The target was cytochrome c-type biogenesis protein from Hyphomonadaceae.

Target sequence: MLRTLTLACTALSLTPIAHAEDATEAEITARIEYLSQSMHCPDTDNLPIAECDTSWGELTRTTIDALVRAGNSDADIIGYYQTRYGSEVVPEALAESIAE

Starting nanobody, numbered sequentially along the chain: QVQLQESGGGLVQSGGSLRLSCAASRNIDSLNLMGWYRQAPGNQRELVASIYSFGYTRYVDSVKGRFTISRDIAENTVYLQMNSLNPEDTAVYYCKGIEDSLDRPDEYWGKGTQVTVSS

The predicted pose of the binder on its target:
Amino acid sequence: MLRTLTLACTALSLTPIAHAEDATEAEITARIEYLSQSMHCPDTDNLPIAECDTSWGELTRTTIDALVRAGNSDADIIGYYQTRYGSEVVPEALAESIAE
Amino acid sequence: QVQLQESGGGLVQSGGSLRLSCAASRNIDSLNLMGWYRQAPGNQRELVASIYSFGYTRYVDSVKGRFTISRDIAENTVYLQMNSLNPEDTAVYYCKGIEDSLDRPDEYWGKGTQVTVSS
Repeated sequence: MLRTLTLACTALSLTPIAHAEDATEAEITARIEYLSQSMHCPDTDNLPIAECDTSWGELTRTTIDALVRAGNSDADIIGYYQTRYGSEVVPEALAESIAE
Repeated sequence: QVQLQESGGGLVQSGGSLRLSCAASRNIDSLNLMGWYRQAPGNQRELVASIYSFGYTRYVDSVKGRFTISRDIAENTVYLQMNSLNPEDTAVYYCKGIEDSLDRPDEYWGKGTQVTVSS
């Protein structure tokens, strides 16, 4: 009885951070879209990765999707692409926003 | 330049199992994405399963729960364990690898291995 009543604590014990436990497919999809729109397709006029129709673009969109679903933060994913490709893919303003 | 060689295909009865192997000629740590594709006669080649170098896996819905992709880095080999096979799984199975270097990605394909599932 009391255990069932304390289930009102399923807002999870302490943690006001139910975000990772309550993440929806919509929230995951929004992160993937954000990352794909914020970073650029190389050798273009800053075309977003979301619109990059090359083999690299296709790989990169699926890799971003996989990295998000594997539990990586946006900062970690942006940092990964910054390390590999630099400002051609990760705009400097975006890179600075994750440096803090 | 990576060479991929599939093996393990053959004829199997419905409900049976097969394990496909894809041996790479070089260290697969440099292959950010490896996967299995299949093509039945008259159809387009379709993704079956893929595995990223960081371990994340994907499957097409028709094989979820029946097929398992895995890799053995020490042997430079990717496997596809196929259980509960049915005739609709009959196809040529191809191994694909993508090397995502500091240059642009390169794609590598095996020559394919035939899988035939009899009823």

Every structure here was a computer model of the target–binder complex, and every binding outcome was a prediction drawn from those models, not a measurement.

## Round 1: Y52F and D103L

Together, the binder substitutions Y52F and D103L were predicted to be beneficial, and both entered the working design. In CDR2, Y52 had hydrogen-bonded to target T62 and rested against T63 and A66. Phenylalanine gave up the hydrogen bonding but lay against all three. In CDR3, D103 had lacked a steady partner, whereas leucine reached target D43. Elsewhere, binder F54 gained contact with target T63, and binder I98 lost target L59. Removing an acid near D43 may have helped, but neither substitution was tested alone.

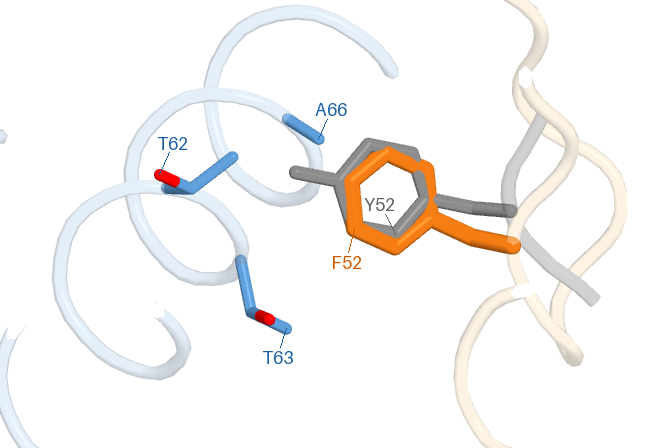
Y52F beside target T62, T63 and A66, with the old side chain in gray, the new one in orange and target residues in blue. These views use one predicted model apiece and draw its polar contacts as dashes; the text counts only contacts that most of the models share.

## Round 2: S101V

S101V was predicted to be beneficial and was kept. This CDR3 serine had only grazed target W56 and Y85, and valine made no steady contact. Meanwhile, binder I98 regained target L59 and binder F54 lost target T63. Any benefit was probably indirect, perhaps because the branched side chain restricted the loop's shape.

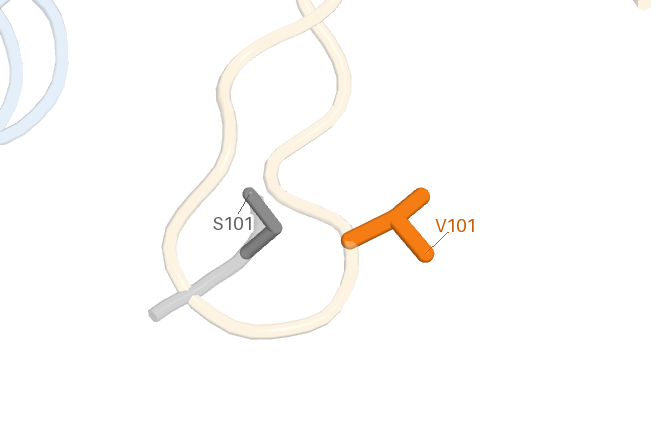
S101V, with no target residue close enough to be drawn.

## Round 3: F54I

The prediction for F54I was strongly deleterious. The CDR2 phenylalanine had lain against A66 and L67 on a target helix, and with isoleucine the binder could not be placed reliably. Hydrophobicity alone seemed insufficient here, and F54 stayed.

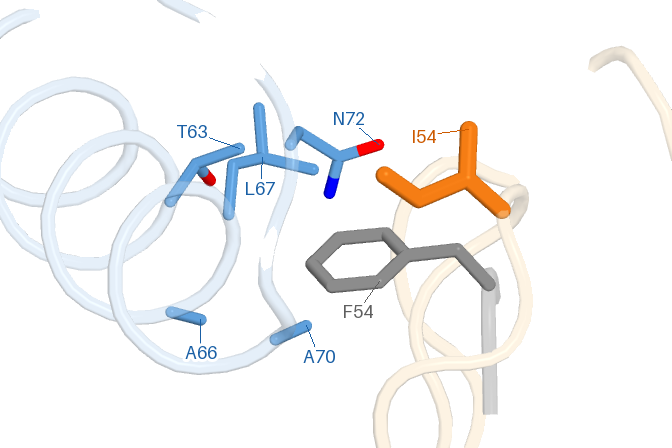
F54I near target T63, A66, L67, A70 and N72.

## Round 4: Y56N

Y56N was also predicted to be strongly deleterious and was dropped. Binder Y56, in CDR2, had covered target A66, R69 and A70, while the variant had no dependable binding geometry. A short, polar asparagine probably could not replace a ring spanning the alanines and the arginine's long side chain.

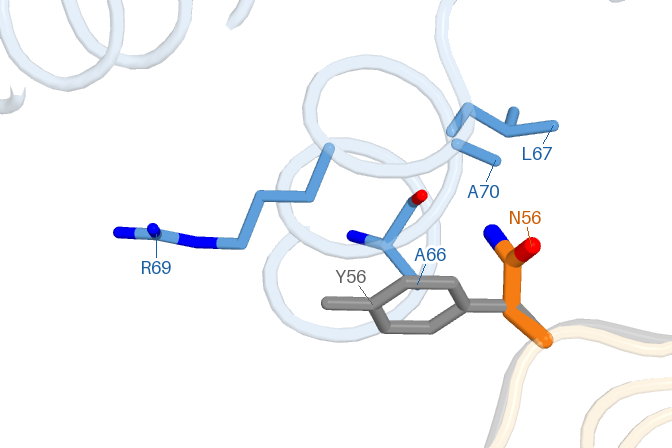
Y56N, laid onto the earlier design's pose, near target A66, L67, R69 and A70.

## Round 5: F54W and I98V

Pairing F54W with I98V gave a strongly deleterious prediction, and neither was retained. The substitutions enlarged the ring that met target A66 and L67 and shortened the CDR3 side chain that met target L59. The modelled complex became uncertain. Crowding at the first site or lost contact at the second could have been responsible.

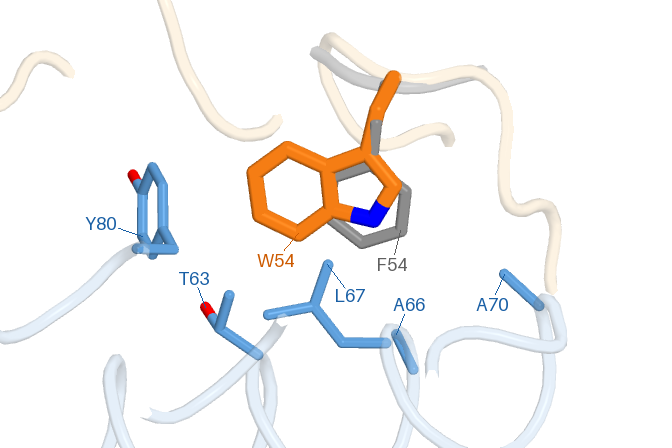
F54W, overlaid on the earlier design's pose, near target T63, A66, L67, A70 and Y80.

## Round 6: Y56R, I98T and D100I

The combination of Y56R, I98T and D100I was predicted to be highly deleterious and was discarded. In the working design, binder D100 in CDR3 hydrogen-bonded to target W56 and Y85, touched L59 and made a backbone hydrogen bond with R84. Isoleucine could not supply side-chain hydrogen bonds. The other substitutions put a positive charge where tyrosine had met target R69, and a hydroxyl where isoleucine had met target L59. No trustworthy pose emerged, and the causes could not be separated.

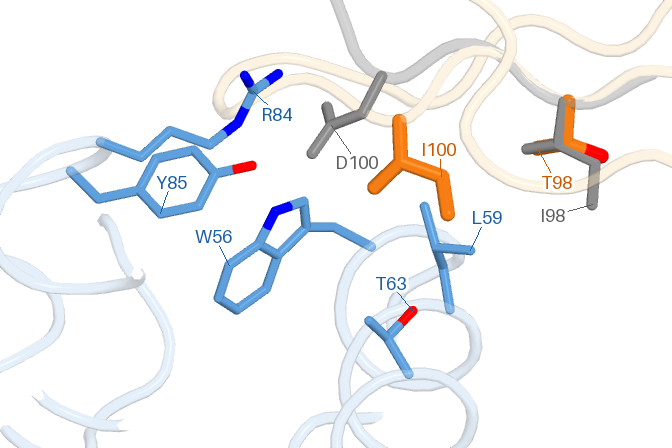
D100I and I98T, laid onto the earlier design's pose, with target W56, L59, T63, R84 and Y85.

## Round 7: D100E

D100E was predicted to be beneficial and joined the working design. Glutamate kept the hydrogen bond to target Y85 and the contact with L59, and it leaned against W56 instead of hydrogen-bonding to it. With target R84, a salt bridge replaced the backbone hydrogen bond. The extra methylene probably let the acid reach the arginine while offering more nonpolar surface to the tryptophan. Binder F52 lost contact with target T63.

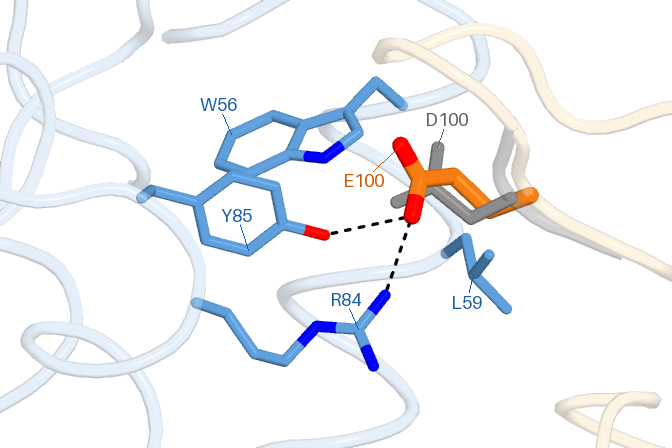
D100E among target W56, L59, R84 and Y85.

## Round 8: L33V

L33V came out neutral in the prediction, so leucine stayed. Although this CDR1 residue had touched target L59 in the starting design, it now had no steady contact, and valine only brushed L59. The position appeared to contribute little directly.

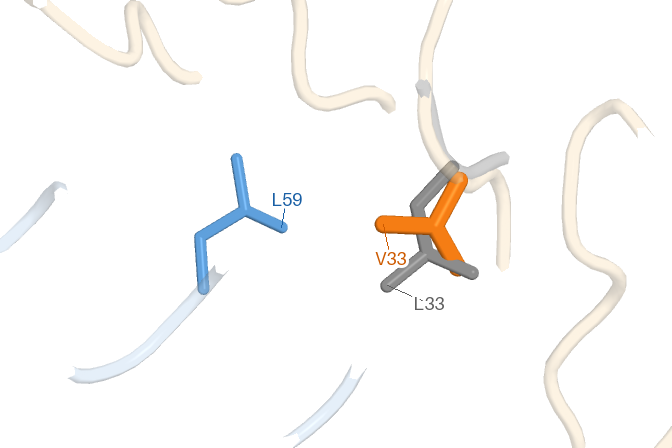
L33V near target L59.

## Round 9: F54Y, R58L and L103E

F54Y, R58L and L103E were jointly predicted to be strongly deleterious, and all were dropped. Tyrosine added a hydroxyl to a ring that now met target A66, L67 and A70. R58L, in CDR2, removed a salt bridge to target D65, along with a like-charge approach to R69. L103E put an acid where leucine had settled against target P42, W56 and Y85. The binder's placement became unreliable, plausibly because polar groups entered nonpolar sites, though no single cause was isolated.

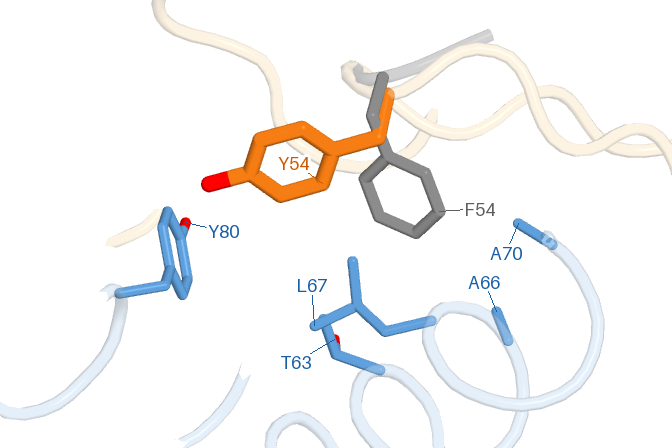
F54Y, superimposed on the earlier design's pose, near target T63, A66, L67, A70 and Y80.

## Round 10: N32G and L103V

A strongly deleterious prediction followed from N32G with L103V, leaving the working design unchanged. N32, in CDR1, had rested against target L59, and L103 against target P42, W56 and Y85. Glycine removed the first side chain and valine shortened the second, and no convincing complex was modelled. Either loss of bulk might have loosened the fit.

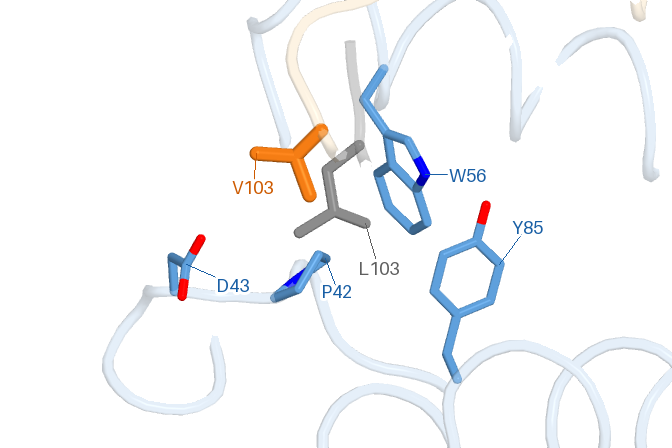
L103V near target P42, D43, W56 and Y85.

## Round 11: I98T

On its own, I98T was predicted to be deleterious and was not kept. Isoleucine had sat firmly against target L59, whereas the smaller, more polar threonine only skimmed it. Binder F52 regained target T63, but in this design the weakened contact with the leucine apparently mattered more.

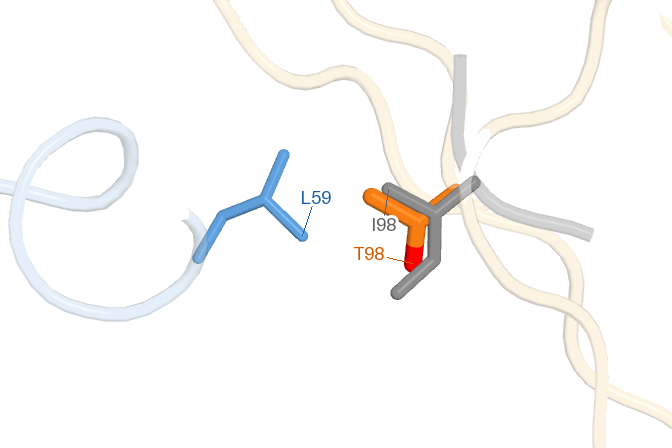
I98T beside target L59.

## Round 12: Y56K

Y56K was predicted to be highly deleterious, and tyrosine stayed. With lysine replacing the ring that covered target A66, R69 and A70, the binding geometry was uncertain. Repulsion from R69 may have contributed, but uncharged asparagine had fared badly too, so loss of the ring was the simpler explanation.

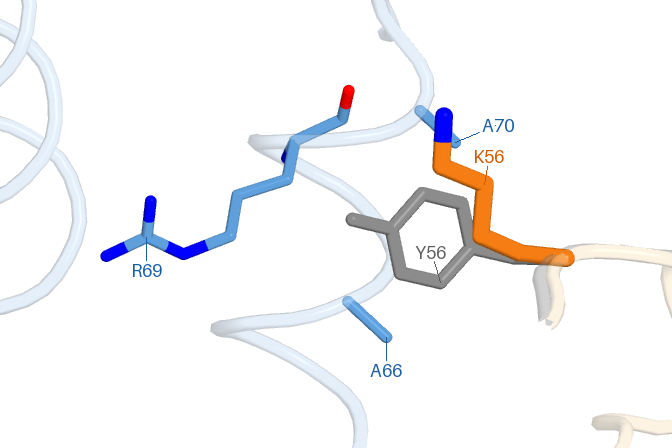
Y56K, laid onto the earlier design's pose, near target A66, R69 and A70.

## Round 13: F54M

For F54M, the predicted effect was strongly deleterious, and it was set aside. Phenylalanine had bridged target A66, L67 and A70, while the methionine variant could not be positioned reliably. A flexible hydrophobic chain seemed a poor substitute for a rigid, flat ring.

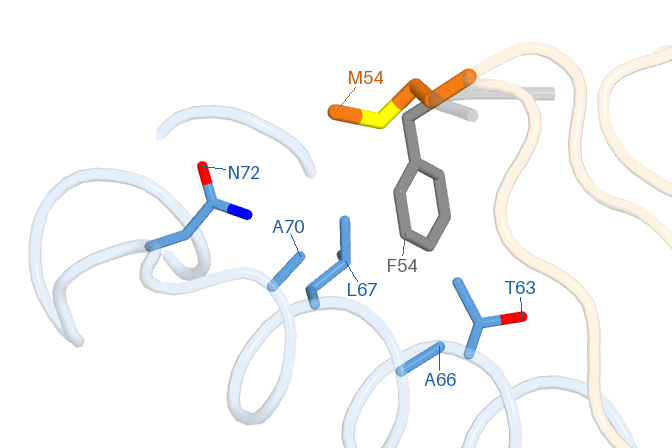
F54M near target T63, A66, L67, A70 and N72.

## Round 14: F54L

F54L was likewise predicted to be strongly deleterious and was dropped. Leucine branches at the same carbon as phenylalanine, yet it gave no dependable pose. It probably lacked the reach and breadth to cover target A66, L67 and A70.

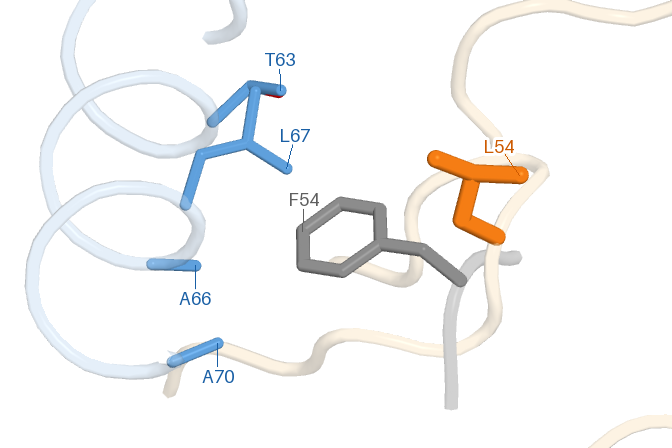
F54L near target T63, A66, L67 and A70.

## Round 15: F54I

Retested in the current working design, F54I was again predicted to be strongly deleterious, and F54 remained. Removing the ring from target A66, L67 and A70 once more left the complex poorly defined. The better contacts made by binder E100 since round 3 apparently could not compensate.

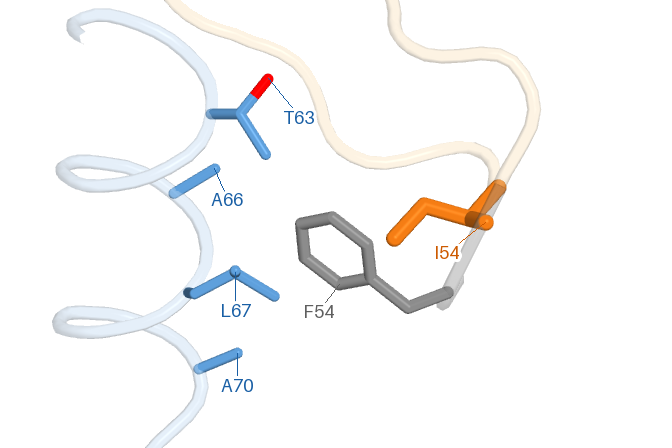
F54I beside target T63, A66, L67 and A70.

## Round 16: E100I

E100I drew a strongly deleterious prediction and was not carried forward. Isoleucine kept the contact with target L59 but lost the salt bridge to R84, the hydrogen bond to Y85 and the contact with W56. Binder F52 regained target T63. The comparison suggested that the acid's polar partners were central to this position's value.

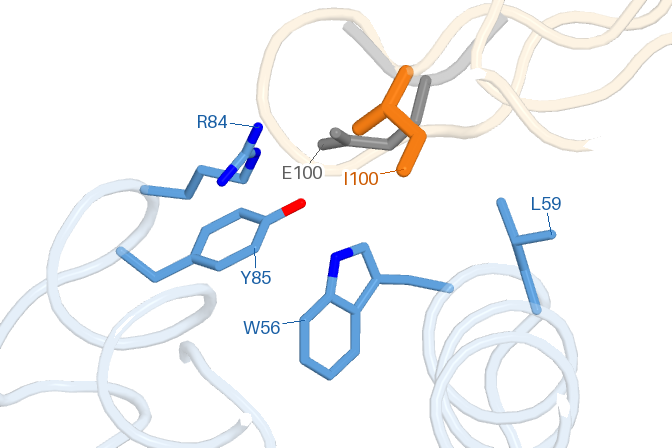
E100I among target W56, L59, R84 and Y85.

## Round 17: D29S, R58E and P105V

D29S, R58E and P105V were predicted to be beneficial as a set, and all entered the working design. CDR1 position 29 had no steady target contact before or after. R58E ended the like-charge approach to target R69, but it traded the salt bridge with D65 for an acid close to that acid. In CDR3, valine met target S55, W56 and L59, just as proline had. These contacts did not explain the gain, and no substitution could be credited individually.

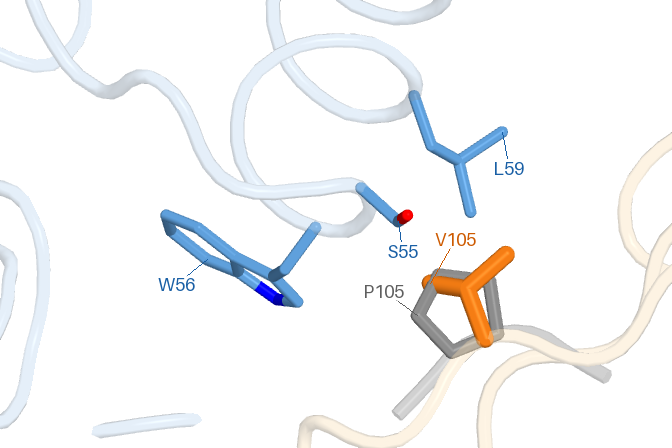
P105V beside target S55, W56 and L59.

## Round 18: I98T

In this new background, I98T was predicted to be neutral, and isoleucine was retained. Threonine now held the contact with target L59 that it had nearly lost in round 11. Its cost therefore seemed to depend on the surrounding residues, possibly including V105, which met the same target leucine.

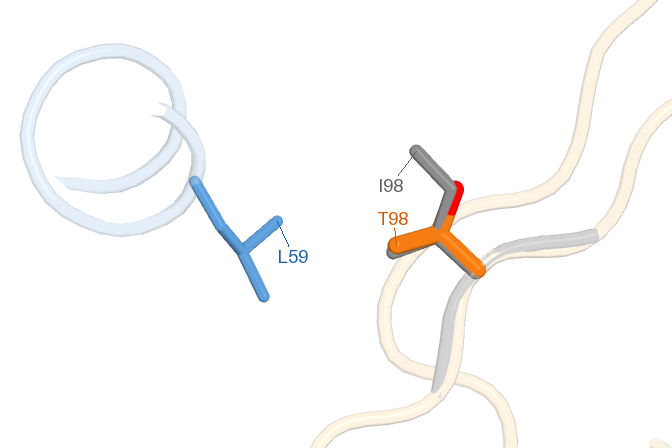
I98T next to target L59.

## What the predictions favored

The best design was the one from round 17, carrying D29S, Y52F, R58E, D100E, S101V, D103L and P105V. It was predicted to bind far better than the starting nanobody, and its interface was modelled with confidence.

Final sequence: QVQLQESGGGLVQSGGSLRLSCAASRNISSLNLMGWYRQAPGNQRELVASIFSFGYTEYVDSVKGRFTISRDIAENTVYLQMNSLNPEDTAVYYCKGIEEVLLRVDEYWGKGTQVTVSS

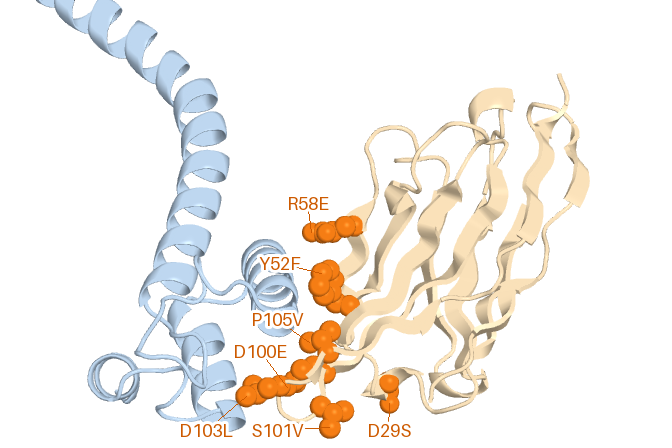
The whole final complex, with the target in pale blue, the binder in pale orange and side chains that differ from the start as orange spheres.

Along the target helix from T62 to A70, the predictions favored aromatic side chains in CDR2. Binder F52 covered target T62 and A66 and did not need a hydroxyl. Binder F54, against target A66, L67 and A70, was best left as phenylalanine: isoleucine, leucine and methionine were each strongly disfavored, as were combinations containing tryptophan or tyrosine. Binder Y56 covered target A66, R69 and A70, where asparagine and lysine were poor replacements.

In CDR3, the predictions favored an acid at position 100, preferably glutamate, to pair with target R84 and hydrogen-bond to Y85. A purely hydrophobic isoleucine there was costly. Around this acid, the favored contacts were largely nonpolar, with binder L103 against target P42, W56 and Y85, and binder I98 and V105 joining CDR1's N32 around target L59. Threonine at binder position 98 was neutral at best, and combinations that shortened or charged L103 were disfavored.

Binder position 33 tolerated valine, and the salt bridge from binder position 58 to target D65 proved dispensable in the final combination. The main things the predictions argued against were giving up the rings at binder positions 54 and 56 or the acid at position 100.